Engineer: The starting design is a nanobody against an EF-Tu-like domain-containing protein from Virgisporangium.

Target: MRGDHAAIVVGVGLFKRRSQELFSIPEPAAPQSAGFRLVVSDVFVIAQRGTVVTGTVEAGVLAMGARVTIERAGRPPLTAEVAAIEMVRRTVRSAAAGDSIGLLFKGLARGEVTAGDVVRT

Starting nanobody: QVQLVESGGGSVQAGGSLRLSCAASGYTSSLNGMGWFRQAPGKEREGVAALDIRDGTAYYADSVKGRFTVSLDNAKNTVYLQMNSLKPEDTALYYCAATDDPETLLVFKEGYDYWGQGTQVTVSA

This is the structural model for those sequences.
Amino acid sequence: MRGDHAAIVVGVGLFKRRSQELFSIPEPAAPQSAGFRLVVSDVFVIAQRGTVVTGTVEAGVLAMGARVTIERAGRPPLTAEVAAIEMVRRTVRSAAAGDSIGLLFKGLARGEVTAGDVVRT
Amino acid sequence: QVQLVESGGGSVQAGGSLRLSCAASGYTSSLNGMGWFRQAPGKEREGVAALDIRDGTAYYADSVKGRFTVSLDNAKNTVYLQMNSLKPEDTALYYCAATDDPETLLVFKEGYDYWGQGTQVTVSA
């Protein structure tokens, strides 16, 4: 369980290698410089389950269950809830910059999102 | 080892139909998913359709939904792609792919370990 949380070792906390902890007593959250951003590469429809978008995370971190804004050219932005985050060979609880992912959305209707749209928080 | 052989490509006019076949041979009993990908010149290979062999769930790129249908003939270990209402932008080299990893997200080309050599589809205006 190494990518999704931390705990205390010497008055601090997580079960990772100590290299990060040499300089921190509890880990402070890093200052956020930008929220989550992903440009949609492809859109897939899964019968009776919903819409999956794919892309590479450009910035920020996204957790399962988050609500996101989808910016759409020529149409009002919409909000959607992330029901699952998928990587190539596993489901994950969060994704960060550099990851190639699929996002399954709750209740997102067919045709609401197209390639080039931007998913952000 | 699994070998995949595509067939059924060709040239048609816009609005026409083609049916691609992908015959799987070798250790096919371990396969969990099969998919179709395509690559137009100068573009990245992109997912078109995929089928979870275990539960029959089908995945379609939004650009082909309603026009293309993926299906499986278990007796022949063959996956088909029925392509109707073809458009010039469907012109590409079409690849069949397969995976034996039960956790692979079938829309990602990187999750597939076995690939065919491709069959050309050309749609004229």
């Amino acid at each position: 369980m190494r990518g999704d949380h931390a705990a205390i070792v010497v008055g601090v906390g997580l079960f990772k290698r100590r290299s990060q902890e040499l300089f921190s007593i509890p880990e402070p959250a890093a200052p956020q410089s930008a929220g989550f951003r992903l440009v949609v590469s492809d859109v897939f429809v899964i019968a009776q389950r919903g819409t999956v978008v794919t892309g590479t995370v450009e910035a920020g971190v996204l957790a399962m269950g988050a609500r996101v804004t989808i910016e759409r050219a020529g149409r009002p932005p919409l909000t959607a809830e992330v029901a699952a985050i998928e990587m190539v060979r596993r489901t994950v609880r969060s994704a960060a910059a550099g990851d190639s992912i699929g996002l399954l959305f709750k209740g997102l209707a067919r045709g609401e999102v197209t390639a080039g749209d931007v998913v952000r928080t | 080892q699994v070998q995949l052989v595509e067939s059924g490509g060709g040239s048609v006019q816009a609005g026409g139909s083609l049916r691609l076949s992908c015959a799987a041979s070798g250790y096919t009993s371990s396969l969990n998913g099969m998919g179709w990908f395509r690559q137009a010149p100068g573009k990245e290979r992109e997912g078109v359709a995929a089928l979870d062999i275990r539960d029959g769930t089908a995945y379609y790129a939004d650009s082909v939904k309603g026009r293309f249908t993926v299906s499986l003939d278990n007796a022949k270990n063959t996956v088909y792609l029925q392509m109707n209402s073809l458009k010039p932008e469907d012109t590409a080299l079409y690849y069949c792919a397969a995976t034996d990893d039960p956790e692979t997200l079938l829309v990602f080309k990187e999750g597939y370990d076995y690939w065919g050599q491709g069959t050309q589809v050309t749609v004229s205006a």

How does it sit?

Analyst: The model cannot place it reliably. All structures and binding effects here are computed, with no assay behind them. Numbering runs sequentially along each chain, without an antibody scheme.

Engineer: The first candidate has histidine in place of Leu105 and tryptophan in place of Phe108, both in the binder's CDR3 and without dependable contacts. Is predicted binding better, or not?

Analyst: Far better, and this becomes the baseline. His105 lies against the target's Glu86 and Arg90, hydrogen-bonds to Thr91 and the Arg90 backbone, and pairs backbones with Val88. Trp108 covers the target's Thr54, Met87, Val88, Ser100 and Ile101. A polar anchor beside a broad hydrophobic ring plausibly settles the loop, though the credit is shared.

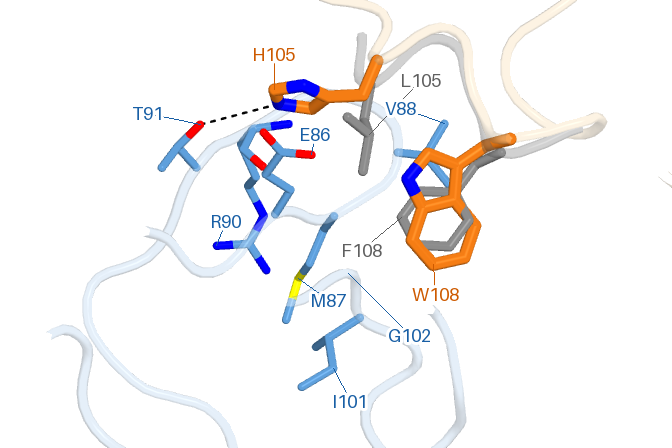
His105 and Trp108 near the target's Glu86, Met87, Val88 and Thr91, with old side chains gray, new ones orange and target residues blue. Dashes in these pictures mark polar contacts in a single prediction; the description keeps to bonds found in a majority of the models.

Engineer: Next, isoleucine in place of Thr57 in CDR2, and leucine in place of Gly111 in CDR3. Thr57 hydrogen-bonds to the target's Arg49, and Gly111's backbone to Arg89. Can these be regarded as beneficial?

Analyst: Yes, they are predicted to help, and both carry forward. Ile57 rests on Arg49, and Leu111 on the target's Val88 and Arg89. The binder's Ala58 gains a backbone bond with target Ala47, and its Glu103 meets Arg90, though some CDR3 contacts disappear. Added nonpolar contact may explain the gain, since arginine's stem is itself greasy.

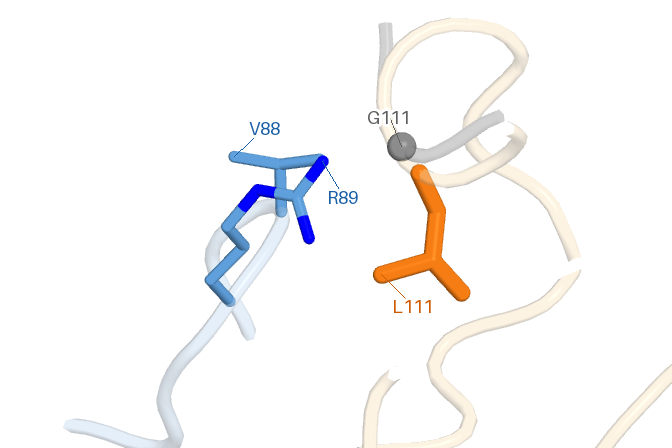
Leucine in place of Gly111, beside the target's Val88 and Arg89.

Engineer: Take lysine in place of Asp101 and arginine in place of His105, both in CDR3. Asp101 forms a salt bridge with the target's Arg89. His105 now touches Glu86, Arg90 and Thr91, hydrogen-bonding to Thr91 and the Met87 backbone. Does the binder bind better?

Analyst: No, the prediction is far worse, with no reliable placement. Adding positive charge near the target's arginines probably causes repulsion, but either mutation could be responsible.

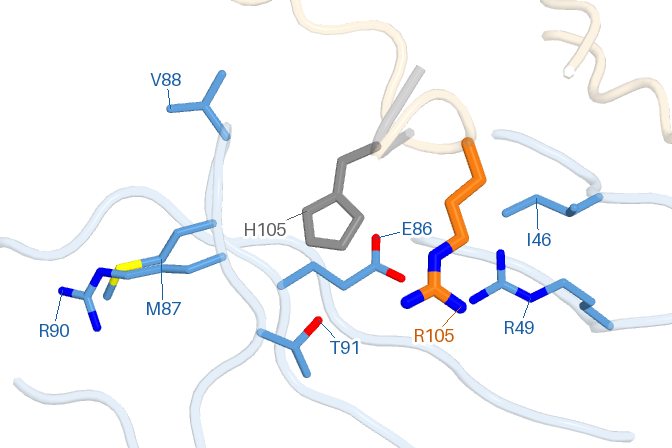
Arginine in place of His105, overlaid on the earlier pose near the target's Glu86, Arg90 and Thr91.

Engineer: What about tyrosine in place of both Ile57, which contacts the target's Arg49, and CDR3's Asp113, which only grazes Arg89? Is modelled binding better, or not?

Analyst: Not. It's far worse, and the pose becomes uncertain. The rings may be too bulky, or the lost negative charge may matter; the contacts cannot say.

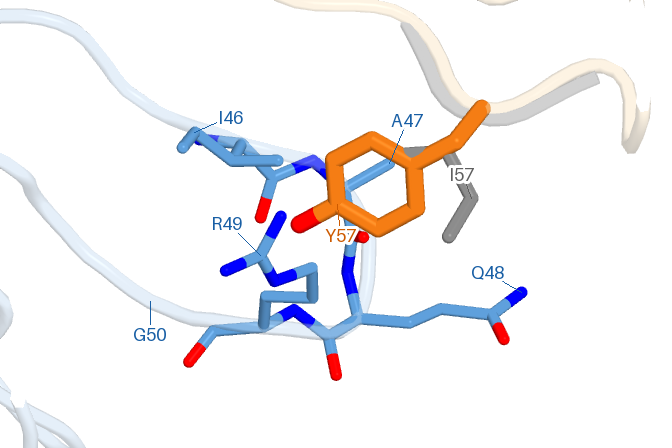
Tyrosine in place of Ile57, overlaid on the earlier pose near the target's Ala47, Gln48 and Arg49.

Engineer: Consider just methionine in place of His105, the residue bonded to the target's Thr91 and Met87. Is that beneficial?

Analyst: No, it is predicted to be strongly detrimental. Met105 touches the target's Val52 and Glu86, with a backbone bond to Glu86, but histidine's hydrogen bonds are gone and the binder's Glu103 leaves Arg90. This lone mutation suggests that a nonpolar chain cannot replace the polar ring.

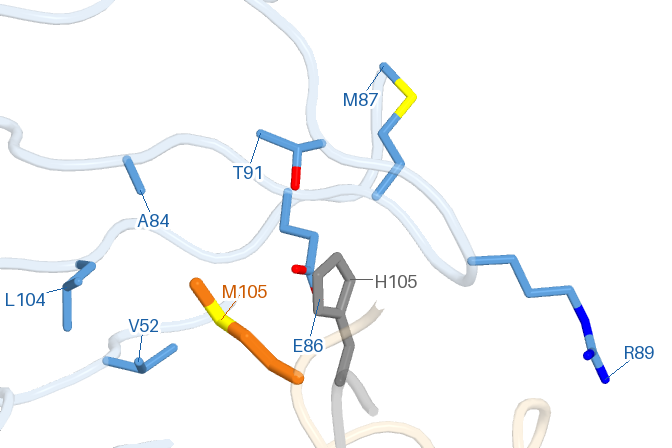
Methionine in place of His105, with the target's Val52, Glu86 and Thr91.

Engineer: Now valine in place of Ala58 in CDR2, and threonine in place of Val107 in CDR3. Ala58 pairs backbones with the target's Ala47, and Val107 touches Phe44. Does it bind better?

Analyst: No, far worse in the model, which finds no dependable pose. Threonine puts a hydroxyl against a hydrophobic ring, and valine may crowd the backbone pairing. Neither effect is isolated.

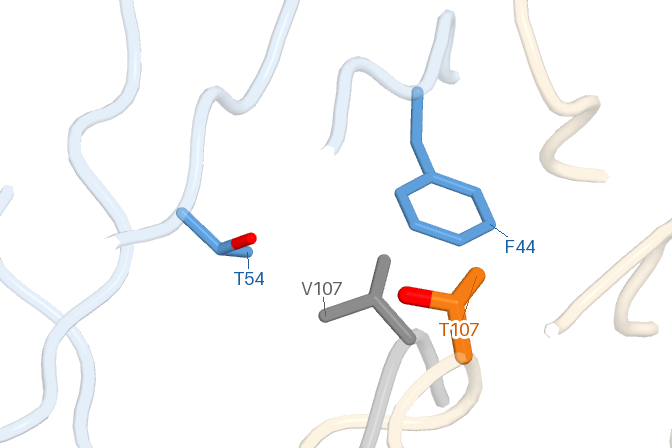
Threonine in place of Val107, overlaid on the earlier pose near the target's Phe44 and Thr54.

Engineer: Suppose the starting residues return: leucine in place of His105, phenylalanine in place of Trp108. That exchanges the Thr91 partner and the ring covering the target's Met87, Val88, Ser100 and Ile101. Is predicted binding better, or not?

Analyst: Not. It's far worse. Leu105 touches the target's Val52 and Glu86 without hydrogen bonds. Phe108 still meets Met87, Val88 and Ile101, adding Glu86 and Gly102. The resemblance to methionine points toward position 105, though the smaller ring may contribute.

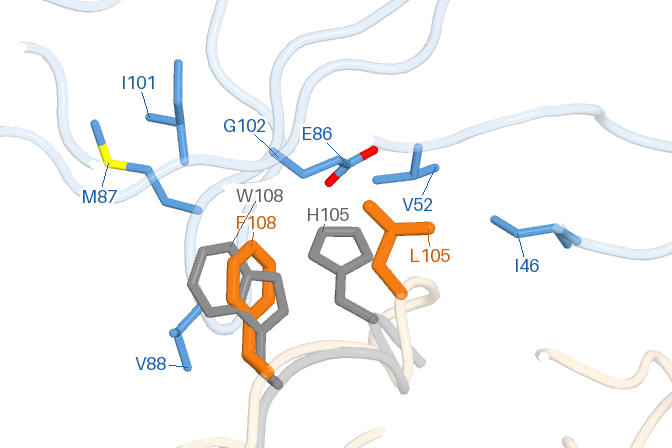
Leu105 and Phe108 among the target's Val52, Glu86, Met87, Val88 and Ile101.

Engineer: Another candidate has leucine in place of Val107, next to the target's Phe44, and tyrosine in place of Trp108, over Met87 and Ile101. Can that count as beneficial?

Analyst: No, it is computed to be very detrimental, leaving no trustworthy pose. Tyrosine may cover that largely nonpolar patch less well, but leucine's share is unknown.

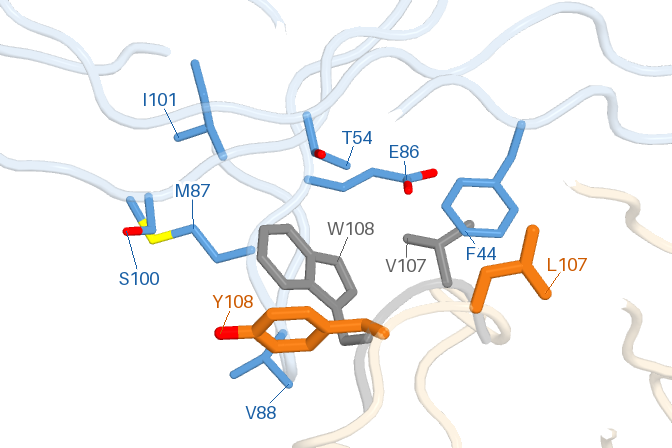
Leu107 and Tyr108 overlaid on the earlier pose near the target's Phe44, Met87 and Ile101.

Engineer: Then leucine in place of Ala58, the backbone partner of the target's Ala47, with phenylalanine in place of Val107, which touches Phe44. Does it bind better?

Analyst: No, predicted binding is far worse. Leu58 keeps the backbone bond, and Phe107 spreads across the target's Phe44, Ile46, Val52, Thr54 and Glu86. However, the binder's His105 loses Thr91 and its Glu103 loses Arg90. Disturbing those contacts may outweigh the extra packing, whichever mutation causes it.

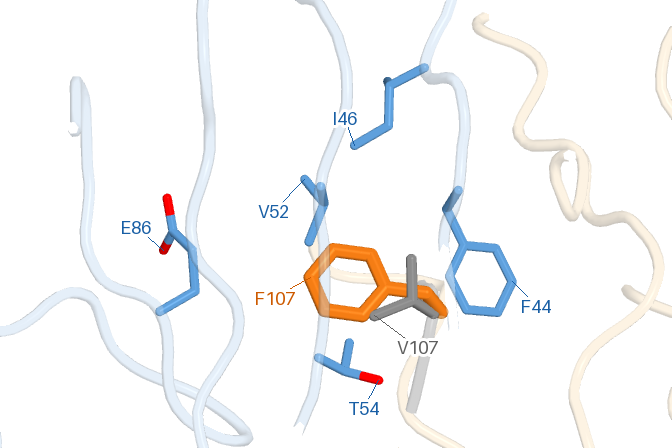
Phenylalanine in place of Val107, with the target's Phe44, Ile46, Val52 and Glu86.

Engineer: In CDR2, Tyr59 lies on the target's Ile46 and hydrogen-bonds to Arg49. With threonine in place of Tyr59, is modelled binding better, or not?

Analyst: Not. It's far worse. Thr59 touches Phe44 and Ile46 but loses the Arg49 bond. The binder's His105 also gives up its Met87 bond and Arg90 contact while gaining a bond to Glu86. Tyrosine's reach probably helps hold the wider interface in position.

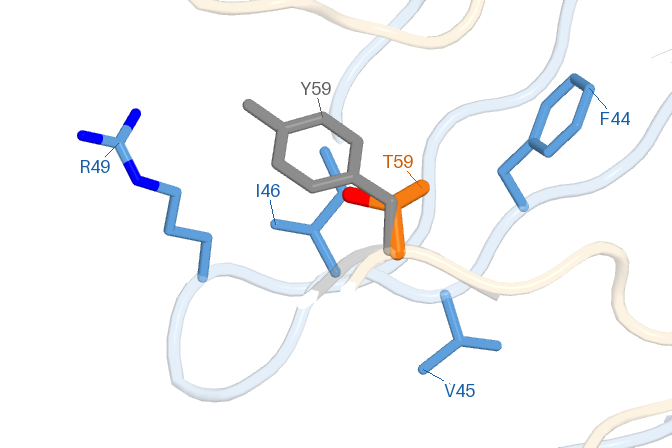
Threonine in place of Tyr59, near the target's Phe44, Ile46 and Arg49.

Engineer: Next is leucine in place of Ala58 again, opposite the target's Ala47, with glycine in place of His105, Thr91's partner. Is this beneficial?

Analyst: No, it is predicted to be highly detrimental. Leu58 preserves the backbone bond, but Gly105 makes no lasting contact. Losing histidine is a likely cause, given the methionine result, although leucine may also hurt.

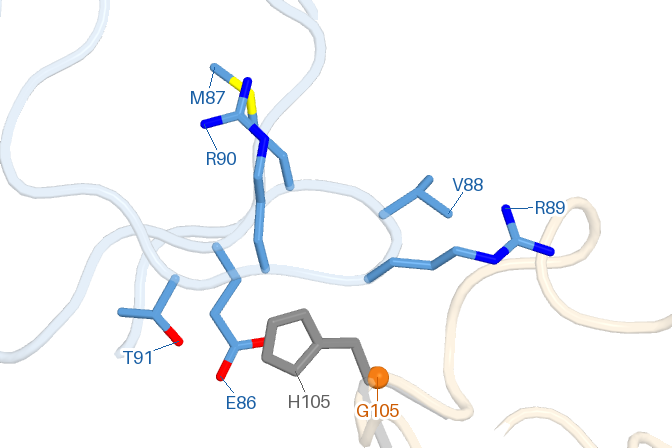
Glycine in place of His105, near the target's Glu86, Arg90 and Thr91.

Engineer: What of serine in place of Leu111, which rests on the target's Val88 and Arg89, and glutamine in place of Asp113, which brushes Arg89? Does it bind better?

Analyst: No, far worse by prediction. Ser111 only skims Val88, Gln113 has no stable contact, and the binder's Glu103 leaves Arg89 and Arg90. Less hydrophobic cover and less negative charge could both matter.

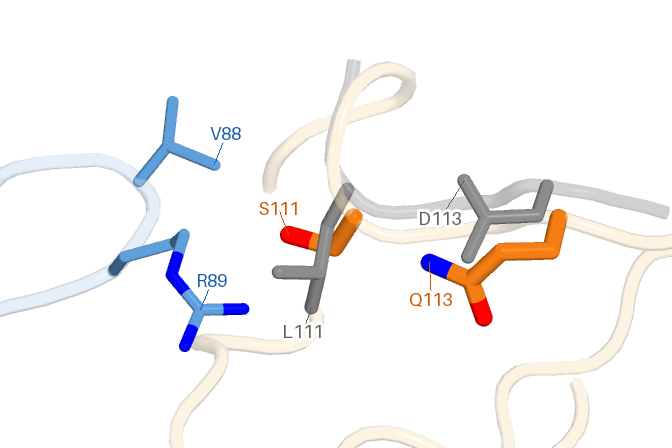
Ser111 and Gln113 with the target's Val88 and Arg89.

Engineer: Take tyrosine in place of Val107, the contact for the target's Phe44. Is predicted binding better, or not?

Analyst: Better, yes, and this becomes the baseline. Tyr107 spans the target's Phe44, Ile46, Val52 and Thr54, and hydrogen-bonds to Glu86. The binder's Asp55 also gains a salt bridge with Arg49. The ring seems to fill a hydrophobic patch while its hydroxyl satisfies the polar rim. Phenylalanine covered similar ground but came with Leu58, so the hydroxyl's importance remains an inference.

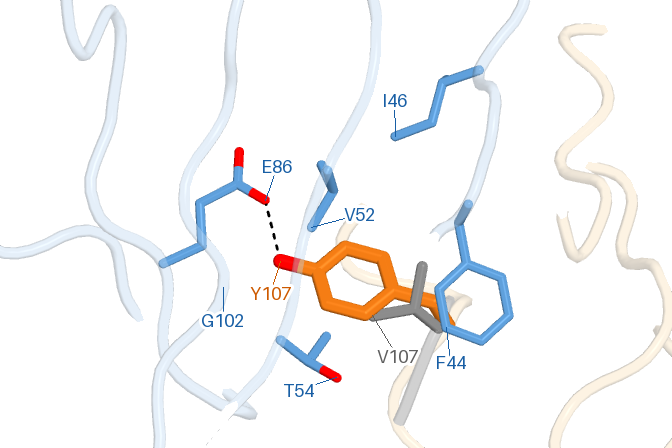
Tyrosine in place of Val107, with the target's Phe44, Ile46, Val52 and Glu86.

Engineer: Now glycine in place of Tyr59 and aspartate in place of Tyr107. Both rings touch the target's Ile46, bonding to Arg49 and Glu86 respectively. Can that be regarded as beneficial?

Analyst: No, it is predicted to be severely detrimental, with no convincing placement. Both rings disappear, and aspartate would probably face a greasy patch and a repelling Glu86.

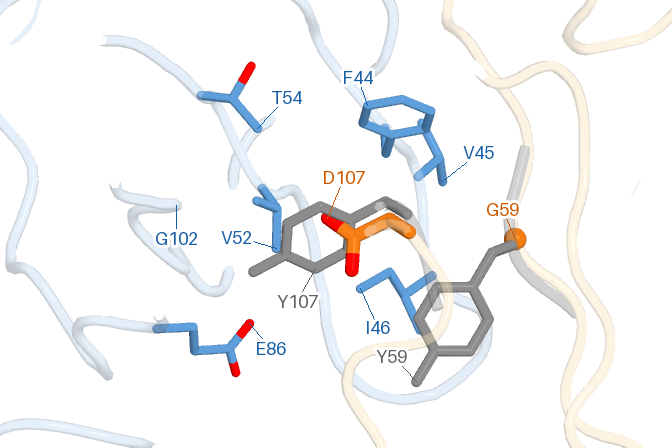
Gly59 and Asp107 overlaid on the earlier pose near the target's Phe44, Ile46 and Glu86.

Engineer: Consider glutamate in place of Ala58, paired with the target's Ala47, and tyrosine in place of Leu111, against Val88 and Arg89. Does it bind better?

Analyst: No, the model makes it far worse. Glu58 retains the backbone bond. Tyr111 touches Arg89 and bonds to it through its own backbone, but loses Val88, while the binder's His105 loses packing against Thr91. These modest changes don't fully explain the drop.

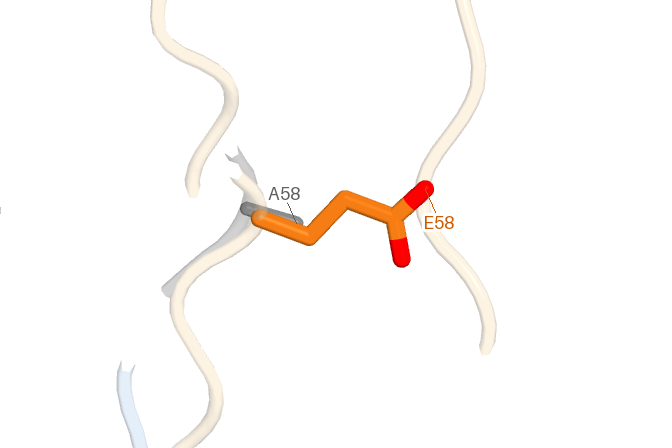
Glutamate in place of Ala58, with no target residue close enough to draw.

Engineer: Which design comes out best overall?

Analyst: The one carrying Ile57, His105, Tyr107, Trp108 and Leu111. Its predicted binding is far better than the start's, with a confidently modelled interface.

Final nanobody: QVQLVESGGGSVQAGGSLRLSCAASGYTSSLNGMGWFRQAPGKEREGVAALDIRDGIAYYADSVKGRFTVSLDNAKNTVYLQMNSLKPEDTALYYCAATDDPETHLYWKELYDYWGQGTQVTVSA

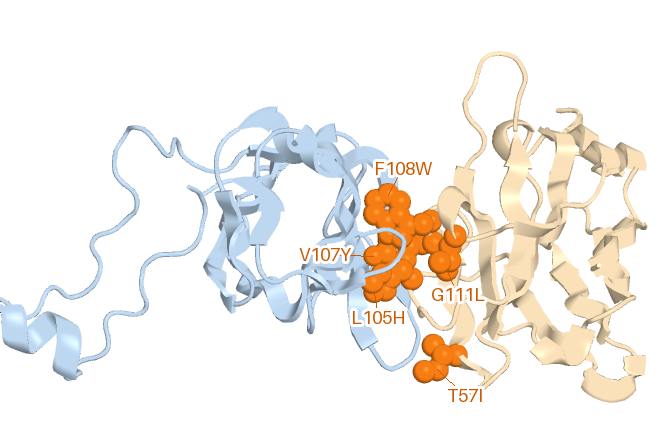
The whole final complex, target pale blue and binder pale orange, with side chains that differ from the start as orange spheres.

Engineer: So what does this target want from a binder?

Analyst: The predictions favor backbone pairing along the target's Val43, Val45 and Ala47, supplied by the binder's Asp62, Tyr60 and Ala58. Nearby, Tyr59 provides a long, hydrogen-bonding ring for the target's Ile46 and Arg49, and Ile57 now rests on Ala47.

In CDR3, they favor histidine at 105 for the target's Thr91 and Met87 backbone, and tyrosine at 107 for the Phe44 patch and Glu86. Tryptophan at 108 and leucine at 111 cover the surface around Val88. The binder's acidic Asp55 and Asp101 complement the target's Arg49 and Arg89.

They disfavor replacing His105 with a nonpolar chain or shortening Tyr59, each shown by a lone mutation. From paired mutations, and so less certainly, they also disfavor enlarging Ala58, shrinking Trp108, putting small polar residues at 107 or 111, and adding positive charge near the target's arginines.